User: What chemical problem does this site on the Roseburia methyltransferase domain protein pose for a nanobody?

Target: MRDIQKYTSDYDCMDDPANRFETEYQVVYRRKKVLEELKRYQHDTILEVGCGLDSYVNYITEFKKAVVVEPSPKFAEKAKNELDKDGRVTVICSTLEKAVKMLEHQTFDFIIVSGLLNEIEEPVDFLKSIKRLCKNCHTVIHVNVANADSVHRLWAVEMGLIKNPCEASERNKKFQQTILESAEEGAIEILDMGSYFLKPFSHKQMMQCIEQGILTETLIDGLDKMVKYFPEYGSEIYINYRMK

Starting nanobody: QVQLQESGGGLVQAGGSLRLSCAASGGTKSLKTTGWFRQAPGKEREFVAASLGIYGLEYYADSVRGRFTISRDNAKNTVYLEMNSLKPEDTAVYYCAASKKPIGIRYWKKGVDFWGQGTQVTVSS

Predicted complex (target, then binder):
């Protein structure tokens, strides 16, 4: 896991327009997509890996058991205060890698890995931990990550403002490539993949346009709907997969 | 500033039906969560129903599930609560509530940004 203190403090900085956009808009549309995909599959037992400020379990009523694994003590305590009164829910303050041994004898129908891969120092080891929690071909894993090919990055390349969409996105592309190669080798089955929430400008620029009244709530919702015409270019990508 | 105005309350016999309306006006930026609370005499204000349209989610208190339906008309900026099979214990002042953020069930009350004035519902036996 990358620096837990930095991860925790990034959510607290509301002076940064990029962080305000992340918190007030990107997270909202990411949650929309996660909830849409969860409804497509059996999810009597749910594992959420990393919950940040607002666990997905706060938006799900139809399940028998949920486990939330969150490494930040501040975020885990907030999640416990919200969720532990529901006897179906357990919150564990830990990295997934450390929690695997206590979890590996349980079964999960649906595993949520959302907005987390940029925070992981060792993506391959993280994916091995996920694999140990998949008892059969039953468990569906939903993962999402920033899209290196998001329209705002491709536009910036075409305008000559940057050379390539984003060097930081190389880990996200490597993760996507690893999943595709695993599917071709027959180790996993990709159930669906795509992108969501079309974003023409950077987080900072989007928030500036919103605060100046240039982008209305109706226009932003429309950008999310427009992704169906530009399915590869949304701000984030998702992959639903399971082990074979 | 967002203002919420309830209407449709009144007196109804047990087993009857009633439809409450909540009109939103005044700088209605994106309201992400809308819903209803109620307060019976001598009791705390309690959750009844909420709608998070962006997620296609509707939540209900266990005491009203199956009898009450929340819905929204976005063109009119109006939220409805259709109440069927009413019981005397449903007697309360019903408050429209809204938030600019999506709010989960467990903390909805403290996430409310705007409250209506309330409308009385009385269910006689």

Reply: The site mixes greasy and charged surfaces. The target's helices present Val28, Leu35 and Tyr59 among basic side chains, while Asp54, Glu82 and Asp86 offer negative charge. A binder must cover the nonpolar parts while satisfying their polar neighbours. Every structure and outcome here is computed, and none is measured. Numbering runs sequentially along each chain, without an antibody scheme.

User: What does Leu57Thr do in the binder's CDR2?

Reply: It comes out far behind the parent in the prediction. Leucine rests against target Tyr59, and the mutant has no reliable pose. Threonine may be too short and polar to cover that ring.

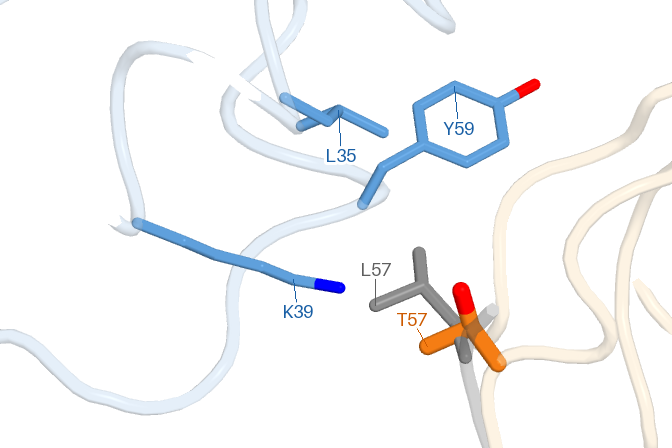
Leu57Thr overlaid on the parent's pose near target Leu35, Lys39 and Tyr59, with the old side chain gray, the new one orange and target residues blue. Here and below, any dashes link polar atoms that lie close in one sampled model; only those that persist from model to model count as bonds in the text.

User: And Tyr59Arg in CDR2, with Ile103Thr and Arg106Tyr in CDR3?

Reply: The prediction puts this mutant far behind, with no dependable placement. In the parent, binder Tyr59 contacts target Thr61, Ile103 grazes target Tyr59, and Arg106 pairs with target Asp86. Losing that salt bridge could hurt, but the three effects cannot be separated.

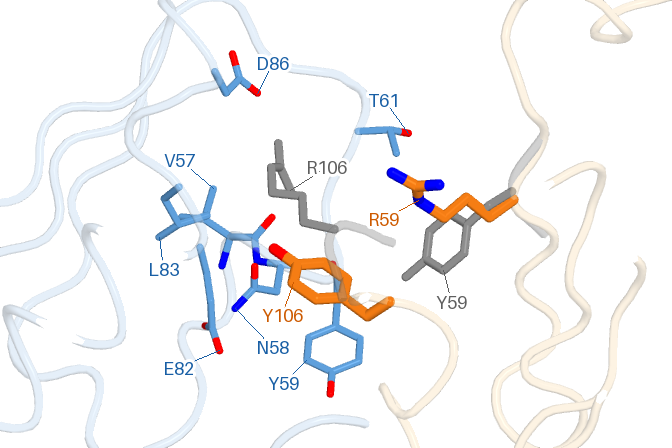
Arg106Tyr and Tyr59Arg overlaid on the parent's pose, near target Thr61, Leu83 and Asp86.

User: What about Pro102Leu in CDR3?

Reply: It falls far behind in the prediction. Proline touches target Val28, and its backbone hydrogen-bonds to target Tyr59. The mutant finds no convincing pose, perhaps because proline's rigidity shapes the loop.

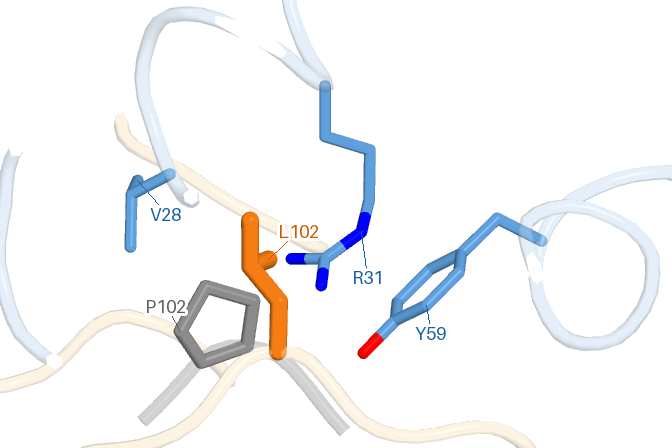
Pro102Leu overlaid on the parent's pose beside target Val28, Arg31 and Tyr59.

User: How do Tyr55Trp, Ile103Met and Tyr107His fare together?

Reply: Far behind in the prediction, without a trustworthy pose. Binder Tyr55 in CDR2 nestles among the target's Val28, Arg31, Lys32, Leu35 and Tyr59, while Tyr107 in CDR3 hydrogen-bonds to its Asp54 and Tyr59. Tryptophan might crowd the first site, though no single mutation can be blamed.

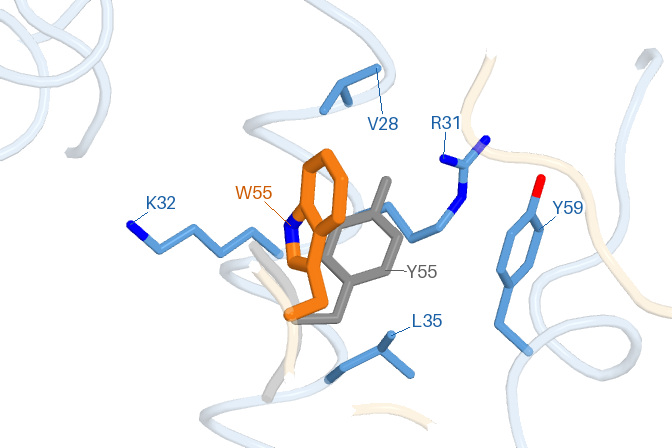
Tyr55Trp among target Val28, Arg31, Lys32, Leu35 and Tyr59.

User: What happens with Gly104Val in CDR3?

Reply: The mutant comes out far behind in the prediction. Glycine only brushes target Asn58 and Tyr59, yet valine leaves the pose uncertain. The loop may need glycine's small size or backbone freedom.

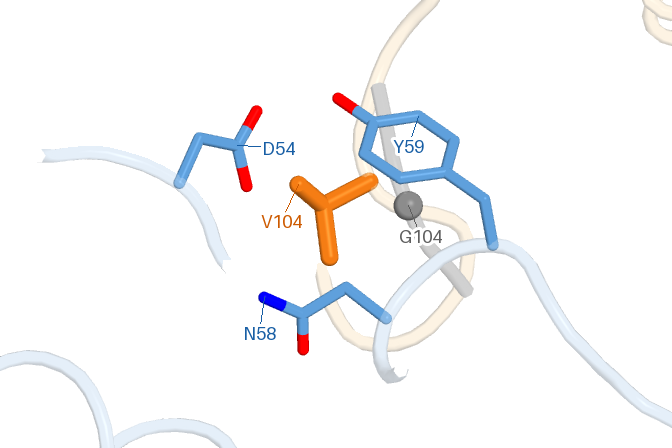
Gly104Val near target Asp54, Asn58 and Tyr59.

User: And Ser30Asp in CDR1?

Reply: It comes out about level with the parent, which is kept. Serine touches target Glu217, and aspartate puts a like charge beside it. Any repulsion seems tolerated, possibly because water screens it.

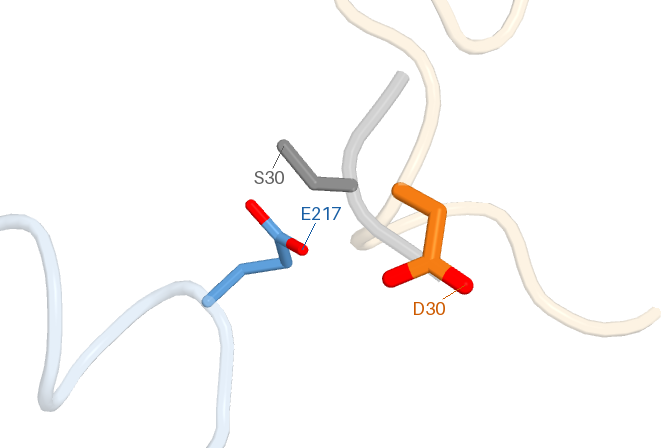
Ser30Asp beside target Glu217.

User: What does Leu52Phe do in CDR2?

Reply: It lands far behind in the prediction. Leucine lies against target Tyr59, whereas phenylalanine yields no settled pose, suggesting too little room for a ring.

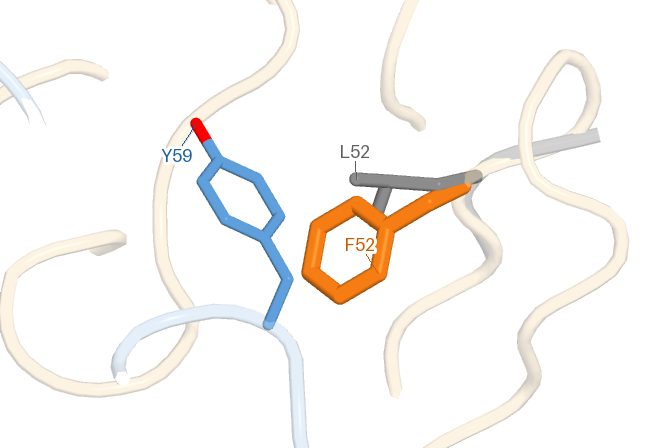
Leu52Phe beside target Tyr59.

User: How about Leu52Tyr, Pro102Asn and Ile105Trp?

Reply: This mutant ends up far behind, with no reliable predicted pose. It alters two binder contacts with target Tyr59, plus CDR3's Ile105, which touches target Thr61 and shares a backbone hydrogen bond with target Asn58. Crowding at 52 or loosening at 102 would fit the single mutants, but neither is isolated here.

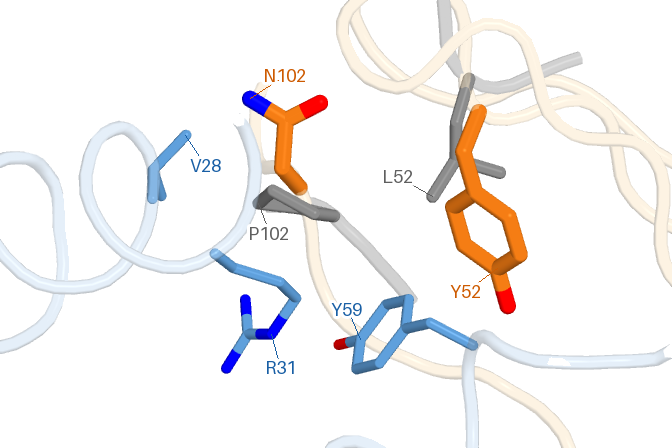
Pro102Asn and Leu52Tyr near target Val28, Arg31 and Tyr59.

User: And Leu57Pro?

Reply: The prediction leaves it far behind, with no clear placement. Like threonine, proline probably cannot reproduce leucine's contact with target Tyr59, and it also constrains the backbone.

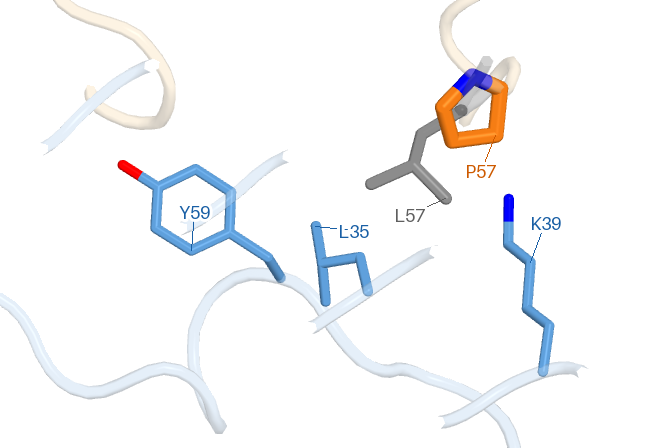
Leu57Pro overlaid on the parent's pose near target Leu35, Lys39 and Tyr59.

User: What comes of Gly56Asp in CDR2?

Reply: It comes out ahead in the prediction and becomes the parent. Both residues only skim target Lys39, while elsewhere binder Gly104 gains a backbone hydrogen bond to target Tyr59. Attraction to the lysine may help, but no salt bridge appears, so the contacts explain little.

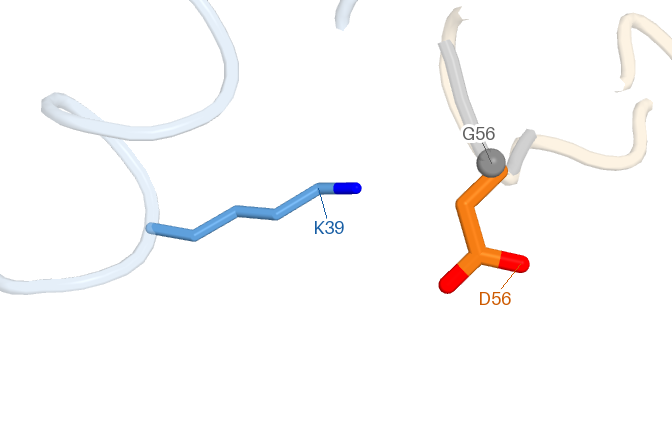
Gly56Asp near target Lys39.

User: What about Leu52Val, Tyr107Arg and Trp108Phe on that parent?

Reply: The prediction places this mutant ahead, and all three mutations carry forward. Binder Arg107 trades tyrosine's hydrogen bonds for salt bridges with target Asp54 and Glu82 and a hydrogen bond to target Leu53's backbone, despite the target's nearby Lys78. Val52 gives up steady contact with target Tyr59, and CDR3 position 108 has no lasting contact before or after. Binder Arg106 also shifts its hydrogen bond from target Val57's backbone to Asn58. Charge pairing is a plausible cause, though the credit belongs to the set.

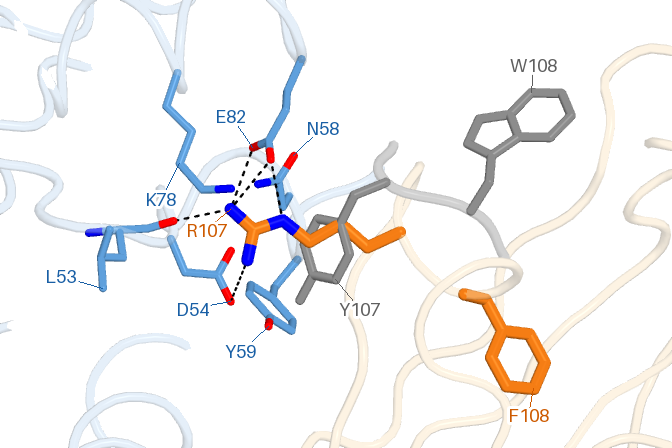
Tyr107Arg and Trp108Phe with target Leu53, Asp54, Lys78 and Glu82.

User: And Ile103Val?

Reply: It runs about even in the prediction, so the parent stays. Either side chain just grazes target Tyr59, so the missing carbon probably matters little.

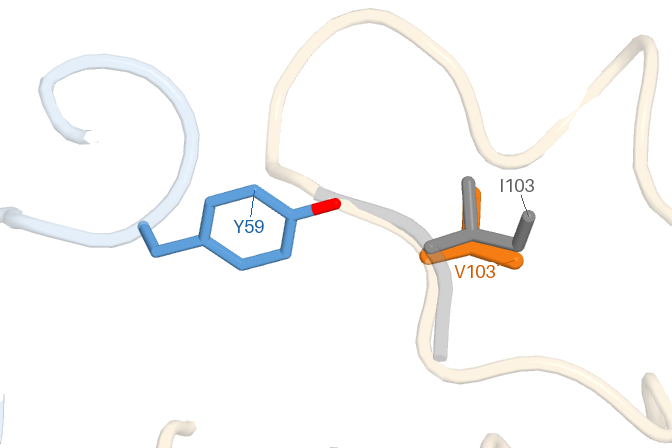
Ile103Val near target Tyr59.

User: How do Ile54Tyr, Gly104Asn and Arg106Thr fare?

Reply: They come out far behind in the prediction. In CDR2, Tyr54 adds target Val28 to isoleucine's contacts with target Tyr29 and Lys32, and Asn104 gains hydrogen bonds to target Asp54 and Glu82. However, Thr106 loses arginine's contacts with target Asn58, Leu83 and Asp86, binder Tyr55 loses its packing against target Val28, and binder Ile105 parts from target Asn58. The losses apparently outweigh the gains, though the culprit is unresolved.

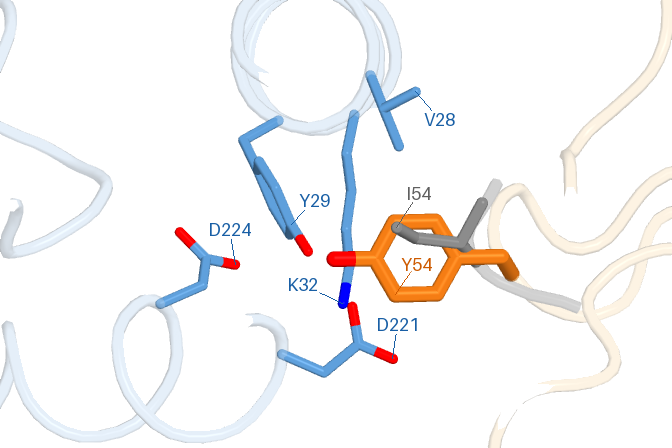
Ile54Tyr near target Val28, Tyr29 and Lys32.

User: What does Tyr55Phe do?

Reply: It drops far behind in the prediction. The ring keeps its neighbours, but hydrogen bonds to target Arg31 and the backbone of target Val28 vanish, and binder Ile105 and Arg106 loosen their hold on target Asn58. The hydroxyl appears to anchor the ring.

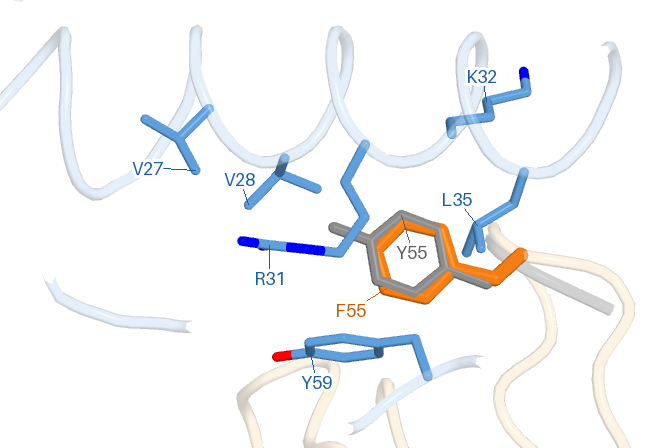
Tyr55Phe among target Val28, Arg31, Lys32, Leu35 and Tyr59.

User: Which design is best overall?

Reply: The one carrying Leu52Val, Gly56Asp, Tyr107Arg and Trp108Phe. It comes out far ahead of the start, with a confidently predicted interface.

Final nanobody: QVQLQESGGGLVQAGGSLRLSCAASGGTKSLKTTGWFRQAPGKEREFVAASVGIYDLEYYADSVRGRFTISRDNAKNTVYLEMNSLKPEDTAVYYCAASKKPIGIRRFKKGVDFWGQGTQVTVSS

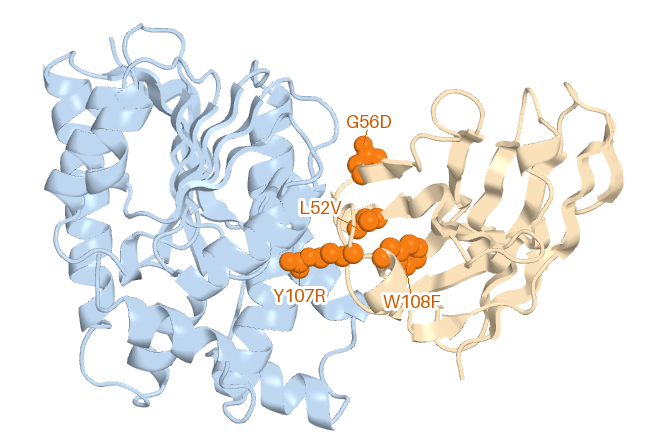
The final complex, with the target pale blue, the binder pale orange and side chains differing from the start as orange spheres.

User: So what does this target want from a binder?

Reply: The predictions favor tyrosine at binder position 55, supplying both a ring and a hydroxyl, and leucine at 57 against target Tyr59. They favor aspartate at 56, and Pro102 and Gly104 in CDR3, probably for loop shape. Arginines at 106 and 107 suit the target's Asp86, Asp54 and Glu82, although neither is tested alone. Binder Ile54 and Ile105 add packing, and binder Lys32 pairs with target Glu217. Positions 30 and 103 tolerate the modest changes tried. Avoid aromatic rings at 52, threonine or proline at 57, replacing Pro102 or Gly104, and removing the hydroxyl at 55.